# Designing a minibinder against macrophage migration inhibitory factor

The target was macrophage migration inhibitory factor (MIF) from Actinobacillus.

Target sequence: MPFLFLKTNVAISPEQEVKLKTAFGKAIALVPNKSEAVLMMELQDNARMWLRGSQPPMAFIKLSLFANPQHLGYPELTAMLTQQVAEILPILPENVYIQFDDIQAWGVNGFYLE

Starting binder sequence: RKVTASGDLKYTAPSLIALMELLKIEFPGMSDEVFESYVALIREHADDNRASIRIMKAFIQRAMDLYDEAQRRRQ

Here is the predicted structure of the unmutated complex.
Amino acid sequence: MPFLFLKTNVAISPEQEVKLKTAFGKAIALVPNKSEAVLMMELQDNARMWLRGSQPPMAFIKLSLFANPQHLGYPELTAMLTQQVAEILPILPENVYIQFDDIQAWGVNGFYLE
Amino acid sequence: RKVTASGDLKYTAPSLIALMELLKIEFPGMSDEVFESYVALIREHADDNRASIRIMKAFIQRAMDLYDEAQRRRQ
Repeated sequence: MPFLFLKTNVAISPEQEVKLKTAFGKAIALVPNKSEAVLMMELQDNARMWLRGSQPPMAFIKLSLFANPQHLGYPELTAMLTQQVAEILPILPENVYIQFDDIQAWGVNGFYLE
Repeated sequence: RKVTASGDLKYTAPSLIALMELLKIEFPGMSDEVFESYVALIREHADDNRASIRIMKAFIQRAMDLYDEAQRRRQ
């Protein structure tokens, strides 16, 4: 039940949106027992962002995951998400930050899991 | 691990079965036979929301426990 959030200061076209959705859907499988079938994502474009005191094209990815306390797949996912963003959006890899949140409690369909 | 539900939401069998399919992906370790037995219980008790919630809590608990047991065996 992962949630992927991407925020960027560049515009995302409808074509780029589908490419990102498809790419991220494949990438999440690097985490054991995660797949696009259990993934929720949000893409936010045209955000007001600053990096190192300036405004280059940039992206922040936050991945919230339940039930992966060993951080399996995170180094591989870091590399793949960075590459996918740089290939699909006009963003240099050095301007991509990724945060992983290990979530201790998750609600789904009115059931609280911990 | 623990699972809780307030009982304030009313569920349908299709909604609960969709959640069961999602959790089978997230927490692999339950045999297809046992999984289908829970699906059958949900369908049988579709008109009884409190029973449906009780069955779902048991299913979720068992799915998570089996997954955690499998993880311990790999270590």

All structures and binding outcomes described here were predicted by computation, and none was measured in an experiment.

## Step 1. K2->N

The binder's K2, in strand 1, was replaced with asparagine. The lysine had met target E114 through a backbone hydrogen bond, packing and a salt bridge. The replacement was predicted to be tolerated, without gain, so the starting design remained the reference, the best design so far and the basis for the next step. N2 kept the backbone bond and packing, suggesting that the salt bridge contributed little.

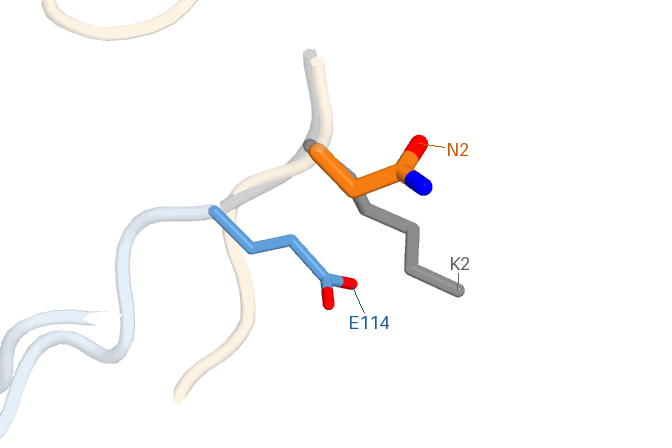
Binder replacement K2->N beside target E114, with the old side chain in gray, the new one in orange and the target in blue. Each close-up shows one of several predicted models, with close polar atoms joined by dashes; the text follows the consensus of the predictions, so the two can differ.

## Step 2. I25->V

In binder helix 1, I25 rested against target V38 and was shortened to valine. Predicted binding was essentially unchanged, and the reference stayed. V25 only grazed target N33, so the contact with V38 appeared dispensable.

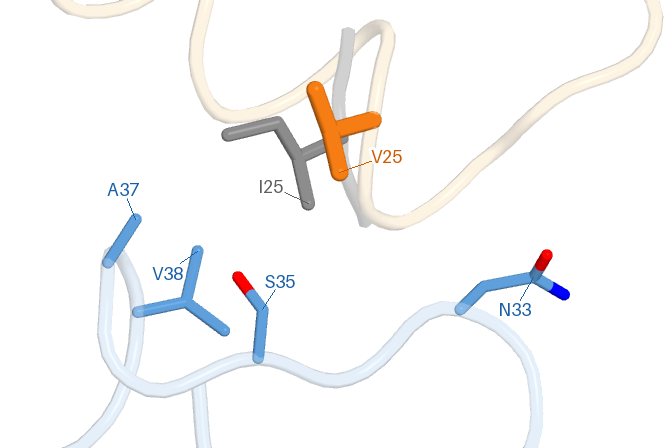
Binder replacement I25->V with target N33, S35, A37 and V38.

## Step 3. L19->F

Binder L19, in helix 1, lay against target V108, N109 and F111. With phenylalanine in its place, the design was a far better predicted binder and became the reference.

F19 touched the same residues, so its larger aromatic ring probably filled this mostly nonpolar patch more completely. Elsewhere, binder F27 gained contact with target M1 as binder L22 lost it. Binder V3 also left target F111, and binder S15 lost its hydrogen bond to target N109.

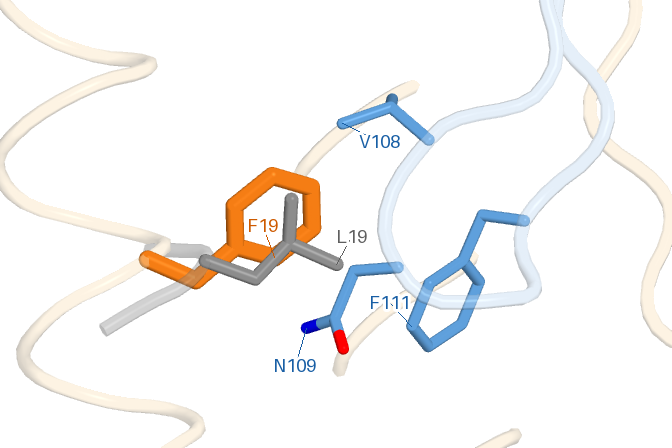
Binder replacement L19->F with target V108, N109 and F111.

## Step 4. E26->L

Leucine replaced E26 in binder helix 1. The glutamate had touched target M1, K34 and V38, forming a hydrogen bond to the M1 backbone and a salt bridge with K34. The variant was predicted to bind worse and was set aside.

L26 preserved the packing but could make neither polar interaction, which likely accounted for the loss. Nearby, binder F27 traded target A67 for L113.

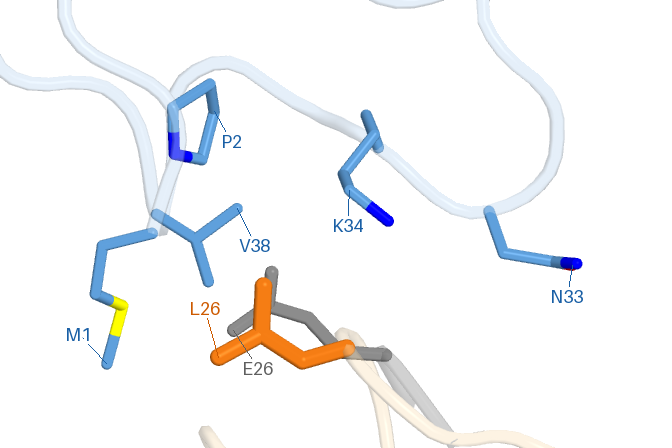
Binder replacement E26->L with target M1, K34 and V38.

## Step 5. I25->G

Binder I25, which in the current reference only brushed target N33, was replaced with glycine. This was predicted to boost binding, and the design became the new reference.

G25 remained in marginal contact with N33, while binder K2 lost its salt bridge to target E114. These contacts did not explain the gain, and glycine is usually unfavorable within a helix.

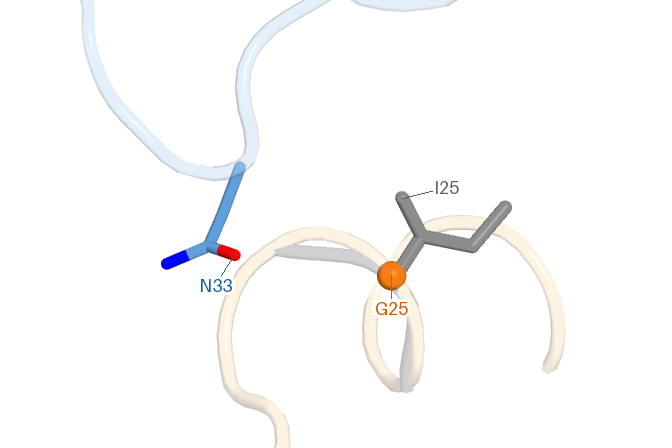
Binder replacement I25->G near target N33.

## Step 6. E26->L

Leucine again replaced binder E26, now next to G25. The glutamate had still been bonded to target M1 and K34 and in contact with V38. The replacement was predicted to be severely damaging and was not kept.

Once more the packing survived while the hydrogen bond and salt bridge vanished. A loss in both backgrounds suggested that nonpolar contact alone could not satisfy this site.

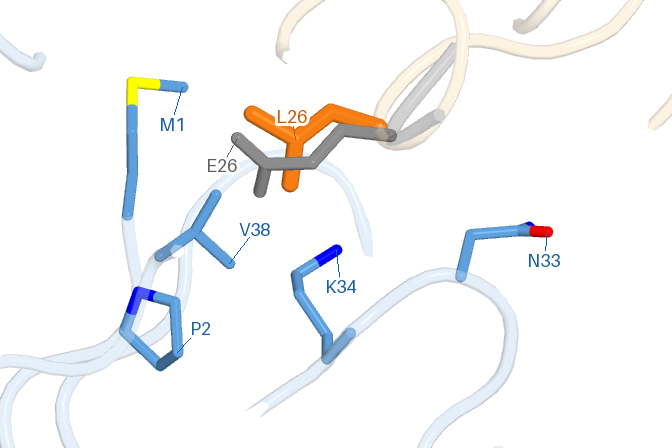
Binder replacement E26->L among target M1, P2, N33, K34 and V38.

## Step 7. T4->Y and E26->Y

Tyrosine replaced both binder T4, which paired with the backbone of target Y112 and leaned on that residue, and binder E26, the partner of target M1 and K34. The result was a poorer predicted binder, so the reference held.

Y4 maintained the strand contacts. Y26 spread across target M1, P2, K34, V38 and F66, with hydrogen bonds from its own backbone to K34 and to the backbone of F66. The wider contact may not have repaid the lost salt bridge and M1 hydrogen bond, although neither replacement was tested alone.

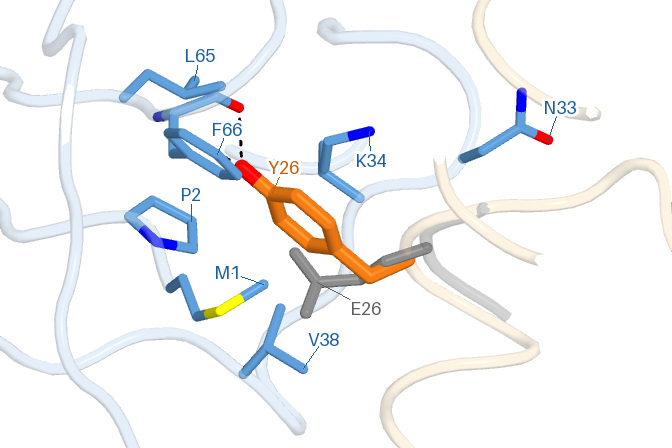
Binder replacement E26->Y with target M1, P2, K34, V38 and F66.

## Step 8. A5->Q and E26->D

Binder A5, a loop residue against target F111, became glutamine, and binder E26, bonded to target M1 and K34, became aspartate. The pair was predicted to diminish binding greatly and was dropped.

Q5 still touched F111. D26 retained the M1 hydrogen bond and the salt bridge but no longer packed against K34, and binder F27 lost target A67. The shorter acid may have fitted poorly, or glutamine may have crowded F111; the effects could not be separated.

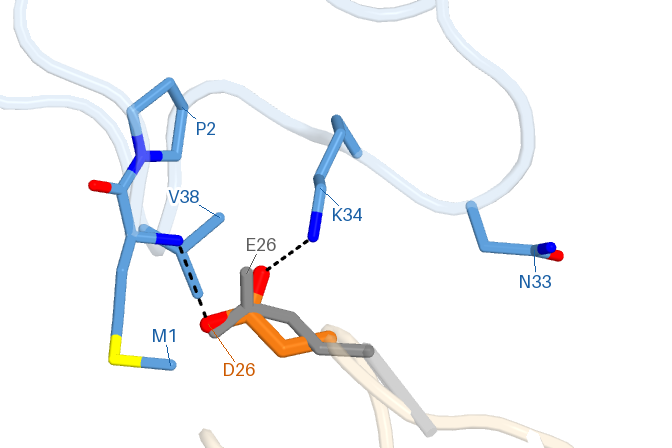
Binder replacement E26->D with target M1, K34 and V38.

## Step 9. E26->R

Arginine reversed the charge of binder E26, the salt-bridge partner of target K34. This design was predicted to bind far worse, leaving the reference in place.

R26 touched target K34 and V38 and hydrogen-bonded to the F66 backbone, but lost M1. Its positive charge sat close to that of K34, so an attraction had probably turned into repulsion.

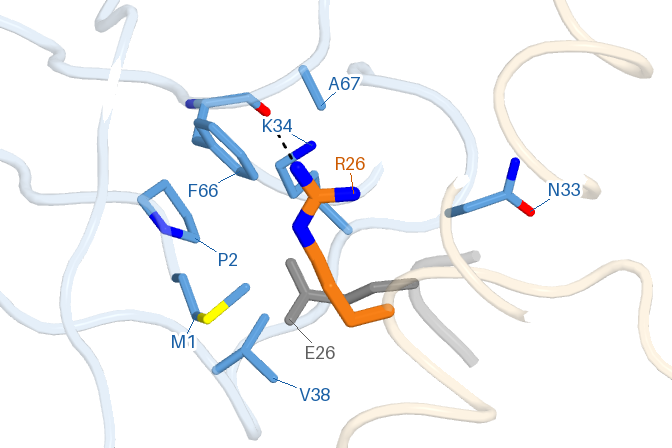
Binder replacement E26->R with target M1, K34, V38 and F66.

## Step 10. F19->L and R50->A

Binder F19, seated on target V108, N109 and F111, reverted to leucine, while R50 in binder helix 3, with no lasting target contact, became alanine. The combination was expected to hurt binding substantially and was discarded.

L19 reached the same patch, and A50 stayed out of the interface. Loss of the ring was the likelier cause, given step 3, though this step alone could not establish that.

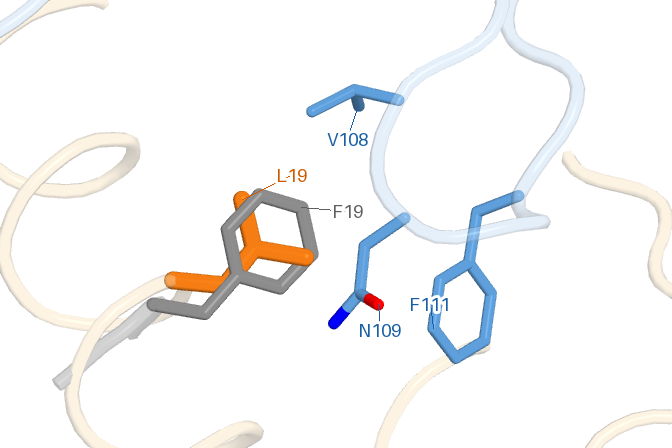
Binder replacement F19->L with target V108, N109 and F111.

## Step 11. F19->L

The same reversion was made alone, removing the binder's ring from target V108, N109 and F111. It gave a far poorer predicted binder, and F19 was retained.

L19 touched the same residues, and binder L16 and L23 gained contacts with target F111 and M1, respectively, while binder F27 lost M1. The reversion thus sufficed for a large loss without R50->A. How fully the patch was filled seemed to matter more than simply reaching it.

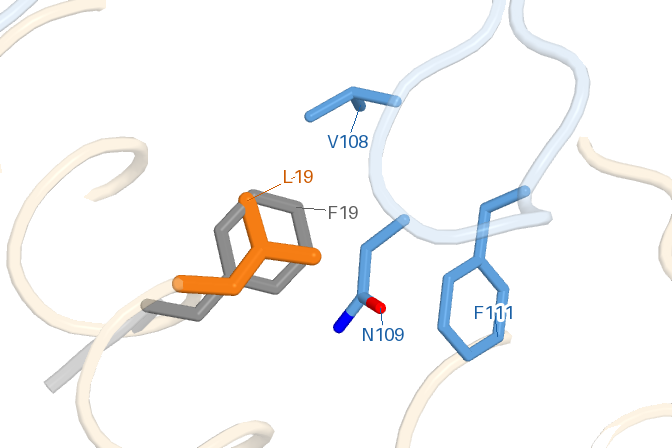
Binder replacement F19->L beside target V108, N109 and F111.

## Step 12. K2->H and F19->Y

Histidine replaced binder K2, paired with target E114, and tyrosine replaced binder F19, on target V108, N109 and F111. Together they were predicted to diminish binding and were not carried forward.

H2 preserved the E114 contacts, whereas Y19 kept V108 and N109 but lost F111. The added hydroxyl may have suited the nonpolar patch poorly, although a cost from histidine could not be excluded.

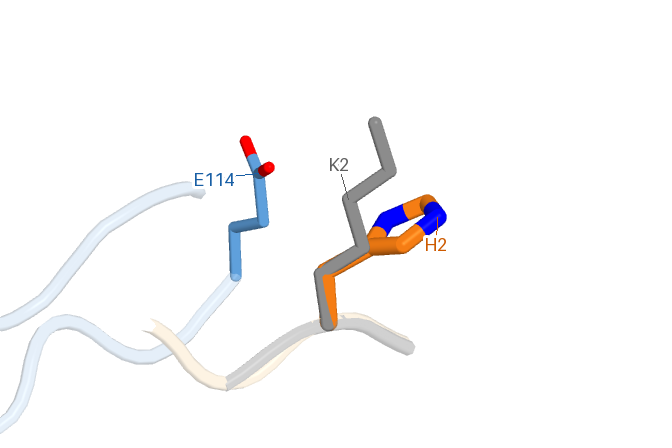
Binder replacement K2->H beside target E114.

## Step 13. K2->V and I60->P

Binder K2, backbone-bonded to target E114, became valine. In binder helix 3, I60, which lay against target F111 and L113, became proline. The variant was predicted to bind much worse and was rejected.

V2 lost the backbone bond and only skimmed target Y112, L113 and E114, while P60 scarcely reached L113. Proline lacks a backbone amide hydrogen and may have distorted the helix, but the loosened strand pairing could also have contributed.

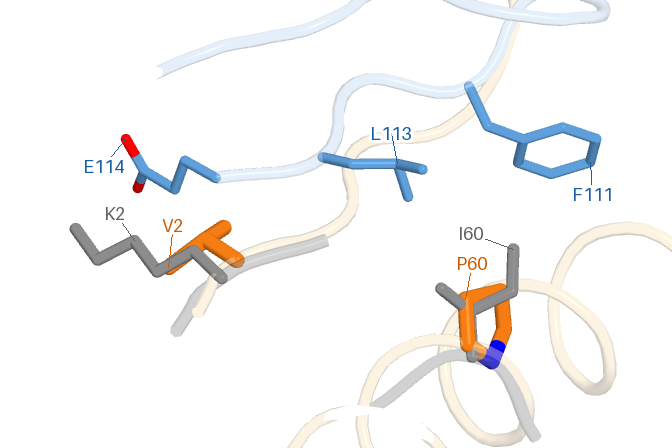
Binder replacements K2->V and I60->P with target F111, L113 and E114.

## Step 14. S6->N

Binder S6, a loop residue without persistent target contact, was changed to asparagine. The replacement was predicted to be neutral, and serine stayed in the reference. N6 also made no stable contact, and binder R1 lost its contact with target E114 at no apparent cost.

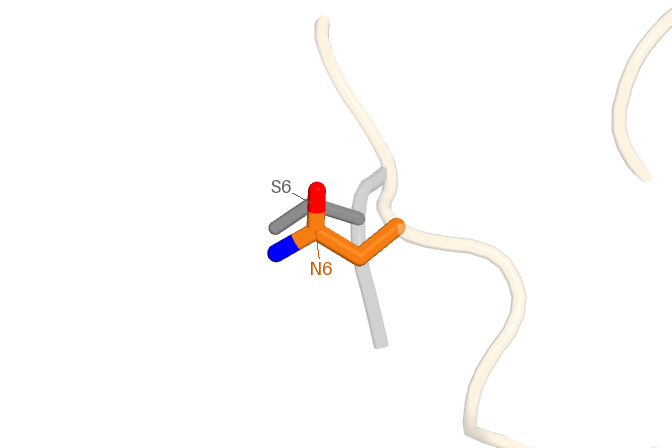
Binder replacement S6->N, with no target residue near enough to be drawn.

## Step 15. L16->A and A18->E

In binder helix 1, L16 became alanine and A18 became glutamate. Neither had consistently touched the target in the reference. The pair was predicted to be advantageous, and both entered the new reference.

A16 and E18 likewise made no steady contact, but binder V3 now met target F111 and binder L23 met target M1. The benefit may have been indirect, through a small adjustment in how the binder sat, and could not be assigned to either replacement.

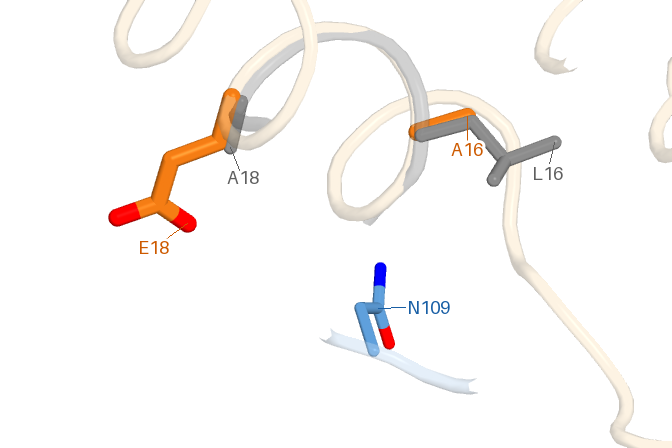
Binder replacements L16->A and A18->E with target N109.

## Step 16. Q71->E

Glutamate replaced Q71 in binder helix 3, where glutamine had lightly touched target Q70 and L72. This was expected neither to help nor to hurt, and the reference was unchanged. E71 only grazed Q70, so the position was probably too peripheral for the charge to matter.

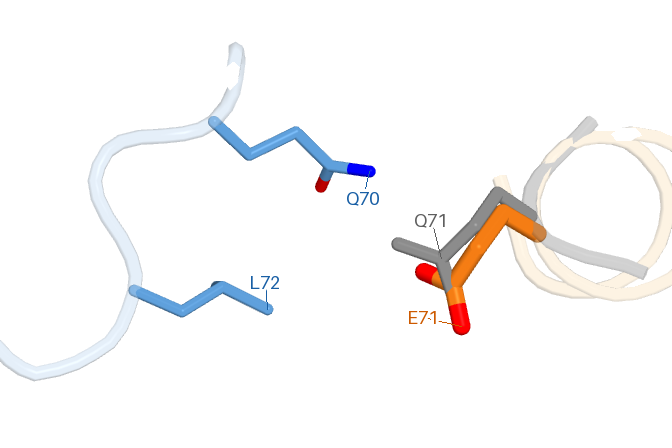
Binder replacement Q71->E with target Q70 and L72.

## Step 17. I42->L

I42, in binder helix 2, had no regular target contact and was exchanged for leucine. The design was predicted to bind about equally well and was not adopted. L42 also lay outside the interface, where a similar nonpolar side chain presumably served the fold just as well.

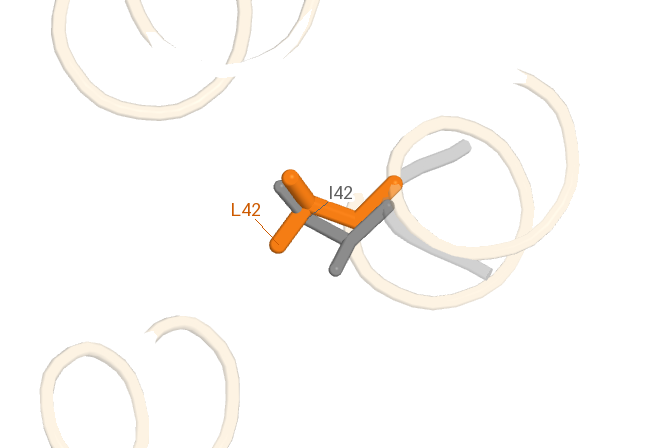
Binder replacement I42->L, with no target residue close enough to appear.

## Step 18. Y11->I and F19->Y

Binder loop residue Y11, which touched target N109 and F111 and hydrogen-bonded to the N109 backbone, became isoleucine. Binder F19, on target V108, N109 and F111, became tyrosine. The pair was predicted to be strongly damaging, and the reference stood.

I11 kept only F111, while Y19 this time retained all the partners of F19. Binder V3 and L23 lost their recently gained contacts. Losing the N109 hydrogen bond plausibly hurt, and the hydroxyl of Y19 may have too, but neither effect was isolated.

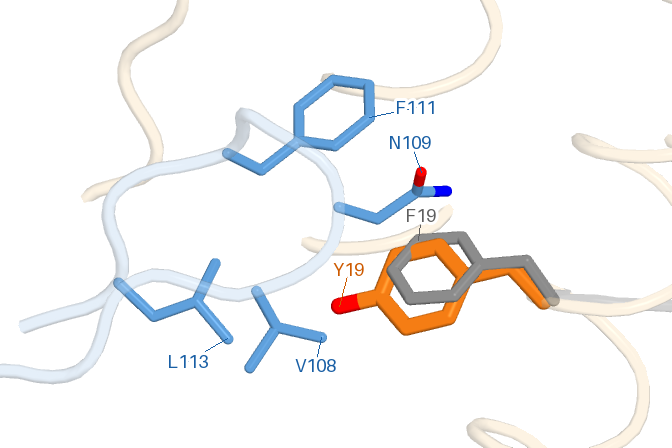
Binder replacement F19->Y with target V108, N109, F111 and L113.

## Step 19. K2->Q and I53->M

Glutamine replaced binder K2, paired with target E114, and methionine replaced I53 of binder helix 3, at the fringe of target F111. The result was a poorer predicted binder and was not kept. Q2 preserved the E114 contacts and M53 still hardly reached F111, so the contacts offered no explanation.

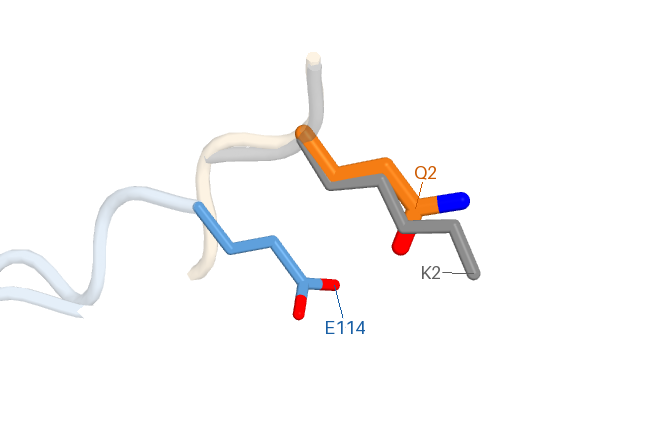
Binder replacement K2->Q beside target E114.

## The final design

The best design was the reference from step 15, carrying L16->A, A18->E, L19->F and I25->G. It was a far better predicted binder than the starting design, and its interface was modelled with confidence.

Final binder sequence: RKVTASGDLKYTAPSAIEFMELLKGEFPGMSDEVFESYVALIREHADDNRASIRIMKAFIQRAMDLYDEAQRRRQ

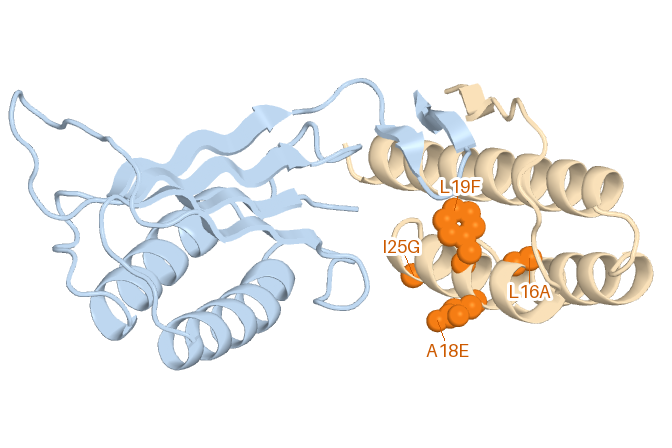
The final complex, with the target in pale blue, the binder in pale orange and side chains that differ from the start as orange spheres.

## What the predictions favored

The predictions favored nonpolar coverage of target V108, F111 and L113. Phenylalanine at binder position 19 had the clearest support, far outperforming leucine. In the final model, binder V3, A5, Y11, M56 and I60 also surrounded F111, with Y11 bonded to the target N109 backbone, and binder I60 and M64 covered L113.

At target M1 and K34, the favored residue was glutamate at binder position 26, apparently for its combination of negative charge, hydrogen bonding and reach. Binder L22, L23, F27 and P28 supplied the surrounding packing. Binder positions 2 and 4 paired with target E114 and Y112 through the backbone, and a positive charge at position 2 seemed unnecessary. Glycine at binder position 25 and the A16 and E18 pair were also favored, for less evident reasons.

The predictions argued against leucine at binder position 19 and against leucine or arginine at 26. Tyrosine at 19 or 26, aspartate at 26, isoleucine at 11 and proline at 60 also appeared only in poorer predicted binders, though always alongside another replacement, so the case for avoiding them was less certain.